# Substitutions in a nanobody against a Bacteroidales excisionase-family protein

The target was a DNA binding domain-containing protein of the excisionase family, from Bacteroidales.

Target sequence: MTNLFLQGLSLDDLSSTIKSIVADEMKNALTTLTDSLPKDTTPEYLTRKETAEMLGVSLPTLHSYVKKGYLPAHRVGEKTVRFKREDVENALNAVEPIKYRRA

Starting nanobody, numbered sequentially: QVQLQESGGGLVQAGGSLRLSCAASGSISHPFAWGWYRQAPGKEREFVAAINFLGRTKYADSVKGRFTISRDNAKNTVYLQMNSLKPEDTAVYYCAVMEAGSPEFSYWGQGTQVTVSS

Folding the sequences together gives this model.
């Protein structure tokens, strides 16, 4: 078996180097696969049922939240209401208030 | 007009505890969130804790496990229980309320001084 020495590396050093490169390539490949999945597979907008389930409340309670202004609702068509995922997640995370106002 | 008034500040030794209260005078229509902020001399105002209309809480990393925010909607009051106090917690503490539908805090208190001696 011909020993190939690359700049004075031992066989163990070469093996460790290859393992590190393979691990990095696997991590990069997994990142690339994750990035090439539809980034919006998580819906940007939610139905009433999905929103109530995420908040852990009944549909009548969700209706009250909309009426009181706790949660913005977006009408789509005559009777279809949707909620932005960002708004629902902000309510769940107790995130800091919005830092600026649109003019 | 809603006015917020903080109380419970003062001088305390390191390792001690204080409980801040913030009471609203007047009617807050639909409070989205209550918050506590603080400002030390020469520093920018920083977030401490918040509690929203769902009862969800958030804390700054520097106070997690030591501070607890709570509220009493019947009294229009929010509390900050501060345990295991450190000299770096020395600041003026402000409470704030965000009304539903507002992009920012609607009302701010005047602040209460907390001083933690070593």
């Amino acid at each position: 078996m011909t020993n190939l020495f690359l700049q004075g590396l031992s066989l163990d050093d070469l093996s460790s180097t290859i393992k590190s490169i393979v691990a990095d390539e696997m991590k990069n490949a997994l990142t690339t696969l994750t990035d090439s999945l539809p980034k919006d597979t998580t819906p940007e907008y939610l139905t009433r049922k999905e929103t109530a389930e995420m908040l852990g409340v009944s549909l009548p309670t969700l209706h009250s939240y909309v009426k009181k202004g706790y949660l913005p609702a977006h009408r789509v068509g005559e009777k279809t209401v949707r909620f932005k995922r960002e708004d629902v997640e902000n309510a769940l995370n107790a995130v800091e208030p919005i830092k600026y106002r649109r003019a | 007009q809603v006015q917020l008034q903080e109380s419970g500040g003062g001088l305390v030794q390191a390792g001690g505890s204080l409980r801040l209260s913030c009471a609203a005078s007047g009617s807050i229509s639909h409070p989205f969130a209550w918050g506590w902020y603080r400002q030390a001399p020469g520093k920018e105002r920083e977030f401490v804790a918040a509690i929203n209309f769902l009862g969800r809480t958030k804390y700054a990393d520097s106070v997690k496990g030591r501070f607890t925010i709570s509220r009493d909607n019947a009294k229009n009051t929010v509390y900050l229980q501060m345990n295991s106090l450190k000299p770096e917690d020395t600041a003026v503490y402000y409470c704030a309320v965000m009304e539903a539908g507002s992009p920012e805090f609607s009302y701010w208190g005047q602040g209460t001084q907390v001083t933690v001696s070593s």

All structures and binding effects described here were computed rather than measured.

## Leucine 54 to isoleucine, glutamate 104 to tyrosine

For the Ile54/Tyr104 candidate, predicted binding strength stayed about the same. Ile54 in CDR2 kept leucine's contacts with target Tyr65 and Ala91 and added Leu92, while Tyr104 in CDR3 reached target Arg101. The nanobody shifted and lost packing against target Pro97, perhaps offsetting these gains. Neither substitution was kept.

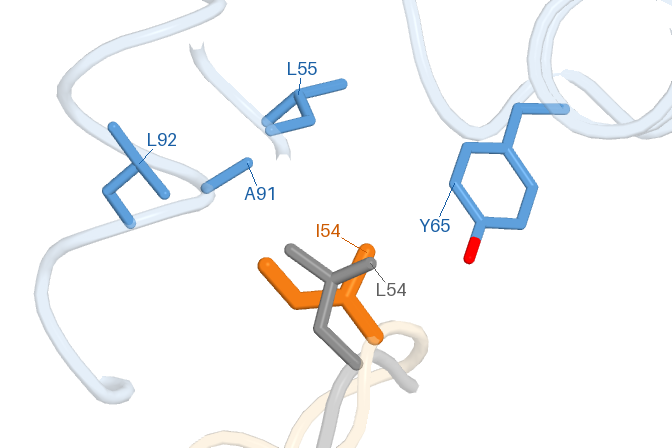
Leucine 54 (gray) to isoleucine (orange), with target Tyr65, Ala91 and Leu92 in blue. The close-ups each come from a single predicted structure, whose polar contacts are dashed; the text goes by what most predictions agree on, which may be fewer bonds.

## Proline 31 to arginine, alanine 100 to glutamate

The Arg31/Glu100 candidate looked like a worse binder than the starting design in the predictions, with no reliable placement on the target. Binder Pro31 had only grazed target Tyr70, whereas Ala100 had rested against target Gly69 and Tyr70, where a larger, charged side chain may fit poorly.

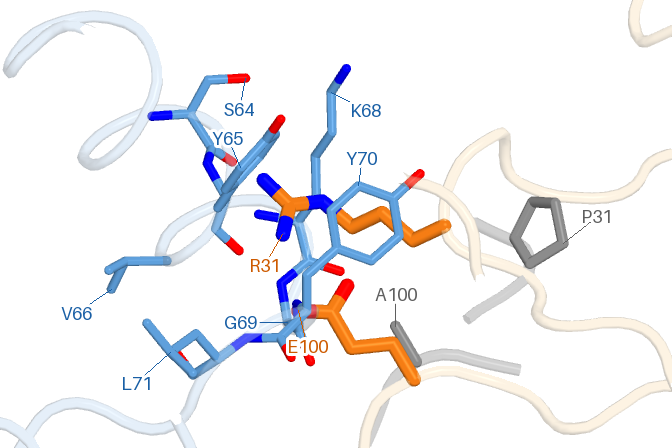
Alanine 100 to glutamate and proline 31 to arginine, overlaid on the earlier pose near target Gly69 and Tyr70.

## Alanine 50 to tyrosine, methionine 98 to alanine

The Tyr50/Ala98 candidate was a far better predicted binder than the starting design and was carried forward. In CDR2, Ala50 had scarcely reached target Ala94; tyrosine lay along Ala94 through Pro97 and hydrogen-bonded to the Val95 backbone. Binder Ala98 largely gave up methionine's contact with target Pro97, the pose shifted, and binder Trp108 met target Tyr100. The ring plausibly filled empty space, although neither substitution was tested alone.

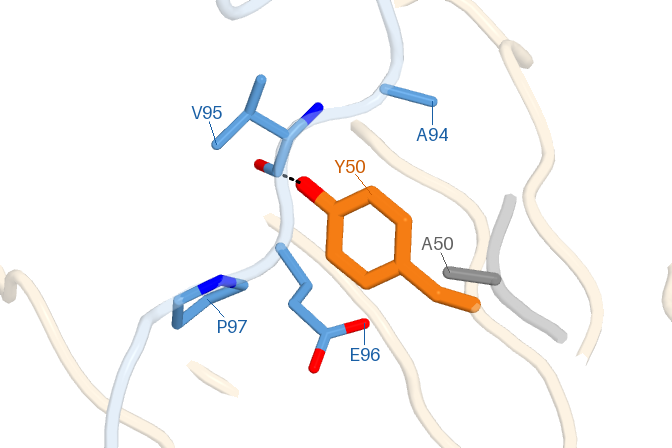
Alanine 50 to tyrosine, beside target Ala94 through Pro97.

## Histidine 30 to phenylalanine, proline 103 to asparagine

For the Phe30/Asn103 candidate, predicted binding strength fell sharply, and the pose became uncertain. His30 in CDR1 had lain against target Lys68 and Tyr70. Binder Pro103 had made little contact, but its rigid ring may have helped shape CDR3.

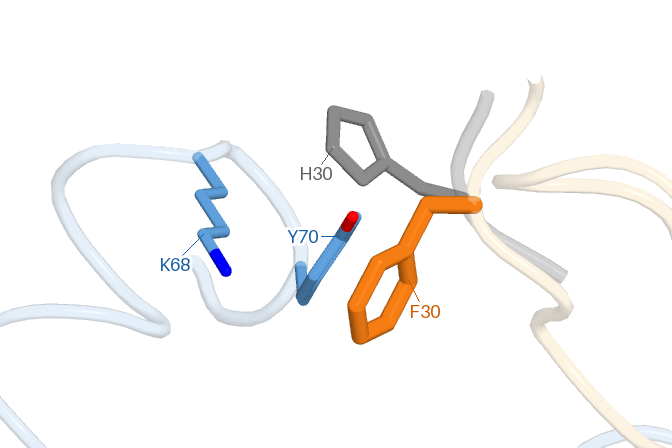
Histidine 30 to phenylalanine, beside target Lys68 and Tyr70.

## Phenylalanine 32 to aspartate, tyrosine 50 to threonine, glycine 101 to phenylalanine, phenylalanine 105 to aspartate

As modelled, this candidate looked far worse than the best design so far and could not be placed confidently. Binder Phe32 had covered target Tyr70, and Tyr50 and Phe105 had both met target Pro97; small polar residues would replace that packing poorly. Bulk at binder position 101 may also have disturbed its backbone hydrogen bond with target Gly69.

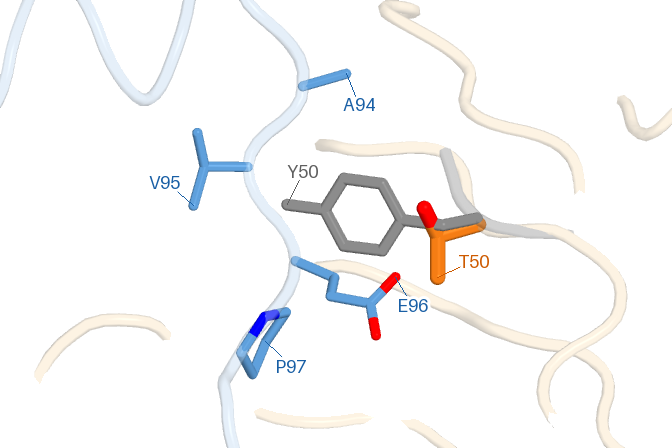
Tyrosine 50 to threonine, overlaid on the earlier pose beside target Ala94 through Pro97.

## Phenylalanine 53 to histidine, lysine 58 to arginine

The His53/Arg58 candidate was a far worse predicted binder than the best design so far, with no dependable pose. Binder Phe53 had sat among target Tyr65, Tyr70 and Ala91, a largely hydrophobic patch probably less suited to polar histidine. Binder Lys58 had been peripheral, though its replacement may have contributed.

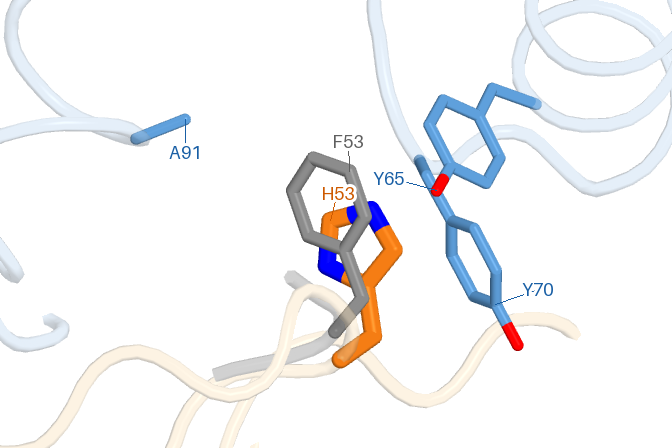
Phenylalanine 53 to histidine, overlaid on the earlier pose among target Tyr65, Tyr70 and Ala91.

## Tyrosine 50 to arginine, phenylalanine 53 to methionine, alanine 98 to valine, glutamate 104 to histidine

For this candidate, computed binding strength dropped steeply, leaving the pose unresolved. Flexible chains replaced two CDR2 rings, possibly loosening the fit against target Ala94 through Pro97 and the Tyr65 patch. Binder Ala98 and Glu104 had made only glancing contact.

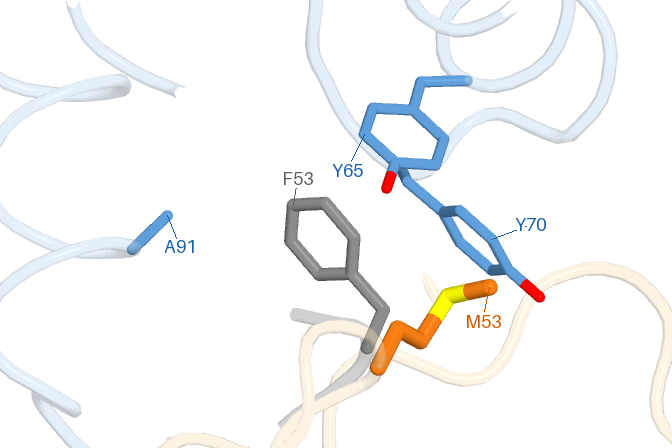
Phenylalanine 53 to methionine, overlaid on the earlier pose among target Tyr65, Tyr70 and Ala91.

## Histidine 30 to asparagine, tyrosine 50 to alanine

The Asn30/Ala50 candidate looked like a weaker binder than the best design so far in the predictions. Asn30 preserved the contacts with target Lys68 and Tyr70, but Ala50 merely brushed target Val95. The pose shifted, and binder Phe47 and Phe105 left target Glu96 and Pro97, respectively. These losses suggested that bulk at position 50 mattered.

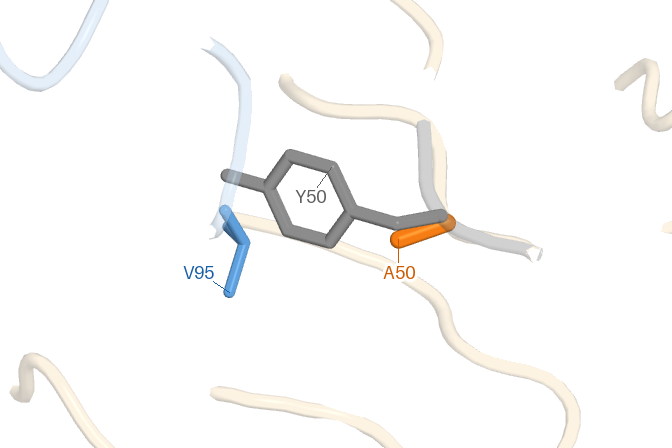
Tyrosine 50 to alanine near target Val95, with the old binder overlaid on the new pose.

## Histidine 30 to tryptophan, glycine 101 to alanine

The Trp30/Ala101 candidate was a better predicted binder than the best design so far and replaced it. Position 30 exchanged its packing for a hydrogen bond from its backbone to target Tyr70. Ala101 kept the backbone bond with target Gly69 and added packing on Tyr70. Binder Pro103 gained a backbone hydrogen bond, and Glu104 a salt bridge, with target Lys99. Together these apparently outweighed losses that included the bond from binder Tyr50 to target Val95.

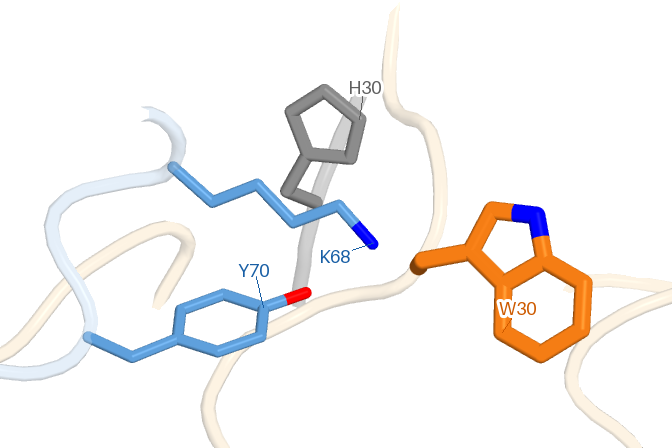
Histidine 30 to tryptophan near target Lys68 and Tyr70, with the old binder overlaid on the new pose.

## Tyrosine 50 to alanine, alanine 101 to glycine

For the Ala50/Gly101 candidate, predicted binding strength shrank greatly, and no trustworthy pose emerged. Both substitutions removed atoms that had packed against the target: the ring along Ala94 through Pro97 and the methyl group on Tyr70.

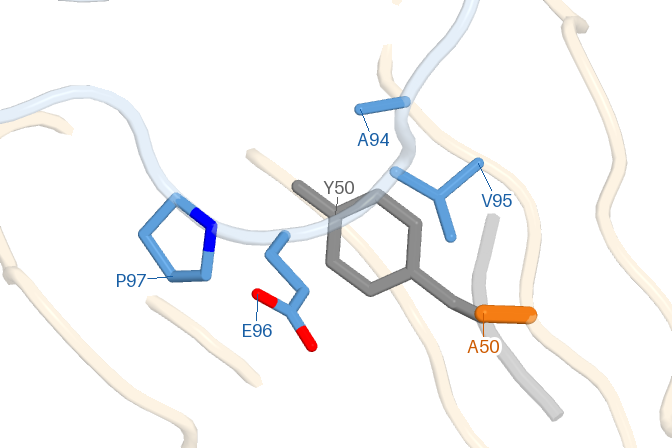
Tyrosine 50 to alanine, beside target Ala94 through Pro97.

## Tryptophan 30 to valine, tyrosine 50 to glycine, serine 102 to methionine, proline 103 to tryptophan

This candidate looked far worse than the best design so far, and its modelled placement was unreliable. Gly50 offered no side chain to target Ala94 through Pro97. Larger residues at binder positions 102 and 103 may also have distorted CDR3 where Pro103 had bonded to the backbone of target Lys99.

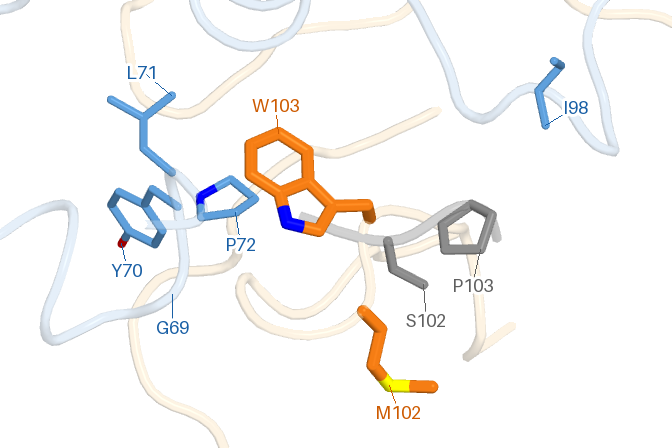
Proline 103 to tryptophan and serine 102 to methionine, overlaid on the earlier pose near target Tyr70, Pro72 and Ile98.

## Tryptophan 30 to asparagine, alanine 101 to glycine

The Asn30/Gly101 candidate was a worse predicted binder than the best design so far. Asn30 packed against target Lys68 and Tyr70, but both substituted positions lost their backbone hydrogen bonds. Binder Lys58 also lost a salt bridge with target Glu96. Gains elsewhere, including the restored bond from binder Tyr50 to target Val95, apparently did not compensate.

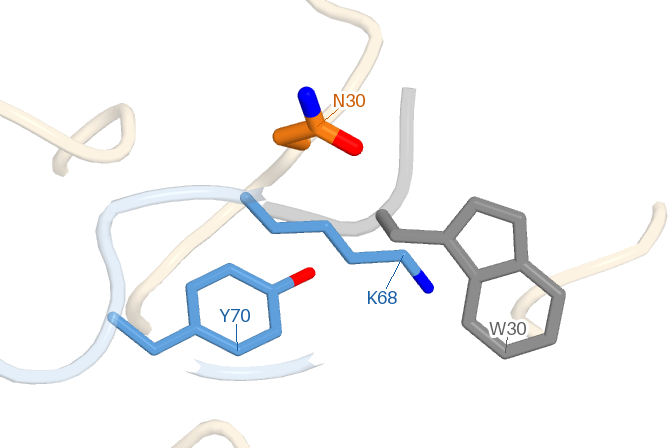
Tryptophan 30 to asparagine near target Lys68 and Tyr70, with the old binder overlaid on the new pose.

## Alanine 98 to lysine, alanine 101 to glycine

For the Lys98/Gly101 candidate, expected binding strength declined sharply, without a settled pose. Gly101 lacked the methyl group that had touched target Tyr70. Binder Ala98 had made no consistent target contact, so contacts alone did not explain the size of the decline.

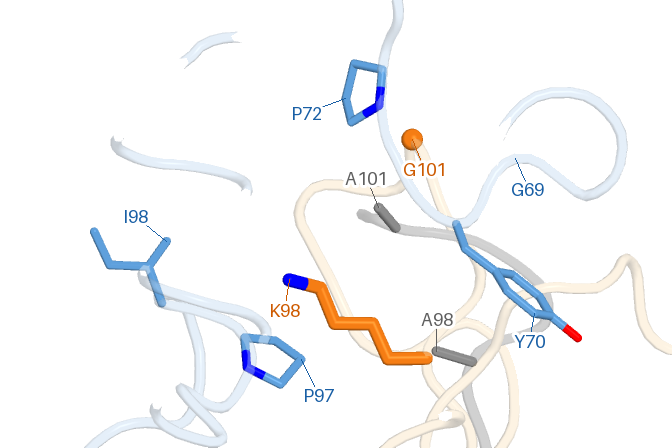
Alanine 101 to glycine and alanine 98 to lysine, overlaid on the earlier pose near target Gly69, Tyr70 and Pro97.

## Tyrosine 50 to histidine, leucine 54 to valine

The His50/Val54 candidate looked like a far poorer binder than the best design so far, with an uncertain computed pose. Histidine is smaller and more polar than the tyrosine that had covered target Ala94 through Pro97. Valine may have been too short to replace leucine against target Tyr65, Ala91 and Leu92.

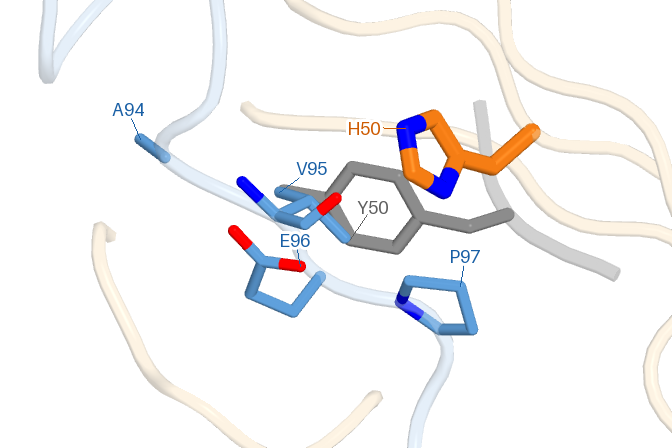
Tyrosine 50 to histidine, beside target Ala94 through Pro97.

## Proline 31 to tyrosine, phenylalanine 32 to lysine

The Tyr31/Lys32 candidate was a far worse predicted binder than the best design so far and lacked a credible pose. A charged chain replaced the ring that had leaned on target Tyr70, and losing the neighbouring proline may have loosened CDR1.

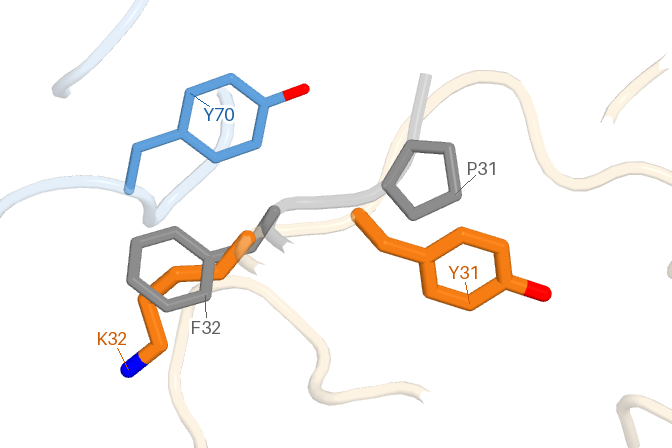
Phenylalanine 32 to lysine and proline 31 to tyrosine, overlaid on the earlier pose beside target Tyr70.

## Tryptophan 30 to histidine, tyrosine 50 to leucine, alanine 101 to glycine, glutamate 104 to serine

For this candidate, predicted binding strength grew, and all four substitutions were kept. His30 again packed against target Lys68 and Tyr70, and Gly101 retained the bond with target Gly69. Leu50 covered only target Ala94 and Glu96, while Ser104 touched target Lys99 without a salt bridge. However, binder framework residues Tyr37 and Phe47 gained a hydrogen bond and packing, respectively, with target Glu96, and binder Ala98 met target Pro97. Leucine may have let this target loop settle against the framework, though its effect was not isolated.

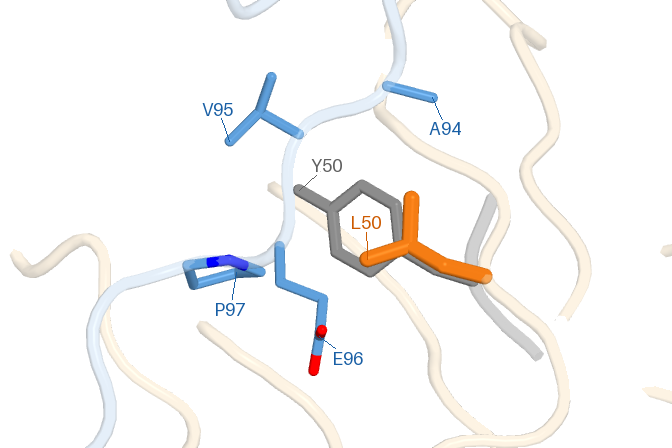
Tyrosine 50 to leucine, beside target Ala94 through Pro97.

## Leucine 50 to methionine, phenylalanine 53 to leucine, leucine 54 to valine, lysine 58 to leucine

As modelled, this candidate looked far worse than the best design so far and had no well-defined pose. The replaced CDR2 residues had spanned target Tyr65, Tyr70, Leu71, Ala91, Leu92, Ala94 and Glu96. Every replacement was hydrophobic, suggesting that this surface also required a matching shape.

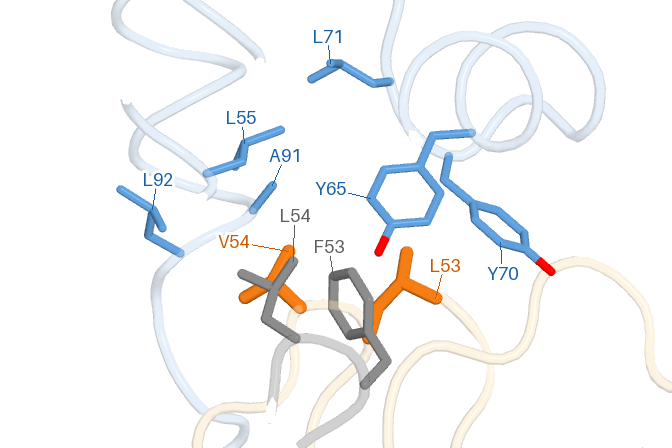
Phenylalanine 53 to leucine and leucine 54 to valine, near target Tyr65, Tyr70, Ala91 and Leu92.

## Lysine 58 to phenylalanine, glycine 101 to leucine

The Phe58/Leu101 candidate was a far worse predicted binder than the best design so far and could not be positioned reliably. Binder Lys58 had rested on target Ala94, where a rigid ring might not fit, and leucine may have crowded the backbone contact with target Gly69.

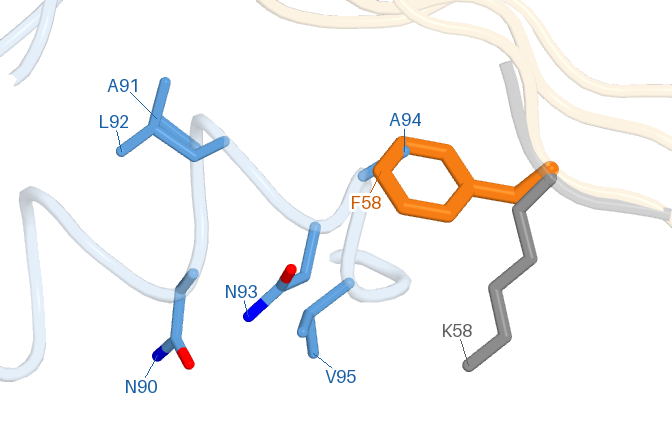
Lysine 58 to phenylalanine, overlaid on the earlier pose near target Asn93, Ala94 and Val95.

## The final design and what the predictions favored

The best design overall carried alanine 50 to leucine, methionine 98 to alanine and glutamate 104 to serine, and was predicted to bind far better than the start, with a confidently modelled interface.

Final sequence: QVQLQESGGGLVQAGGSLRLSCAASGSISHPFAWGWYRQAPGKEREFVALINFLGRTKYADSVKGRFTISRDNAKNTVYLQMNSLKPEDTAVYYCAVAEAGSPSFSYWGQGTQVTVSS

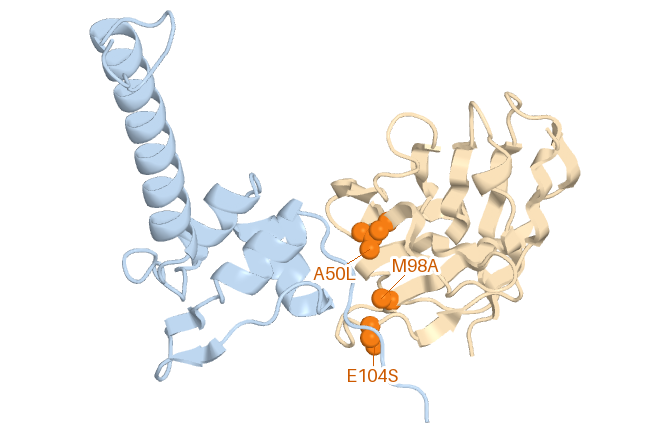
The final complex, with the target pale blue, the binder pale orange and side chains differing from the start as orange spheres.

Because substitutions always came in groups, preferences at single positions remained inferences. The predictions favored rings at binder positions 30, 32 and 53 around target Tyr70, and leucine or isoleucine at 54 against target Tyr65, Ala91 and Leu92. Binder Asn52 and Arg56, never varied, hydrogen-bonded to the target backbone at Ala91 and Leu92.

Along target Ala94 through Lys99, they favored leucine or tyrosine at binder position 50 with a small alanine at 98, supported by Tyr37, Phe47 and Phe105. Glycine or alanine at 101 and proline at 103 suited the backbone hydrogen bonds of CDR3, whereas a salt bridge from 104 was dispensable. The predictions argued against very small residues at 50, charge at 32, 98, 100 or 105, bulk at 101, and replacing Phe53.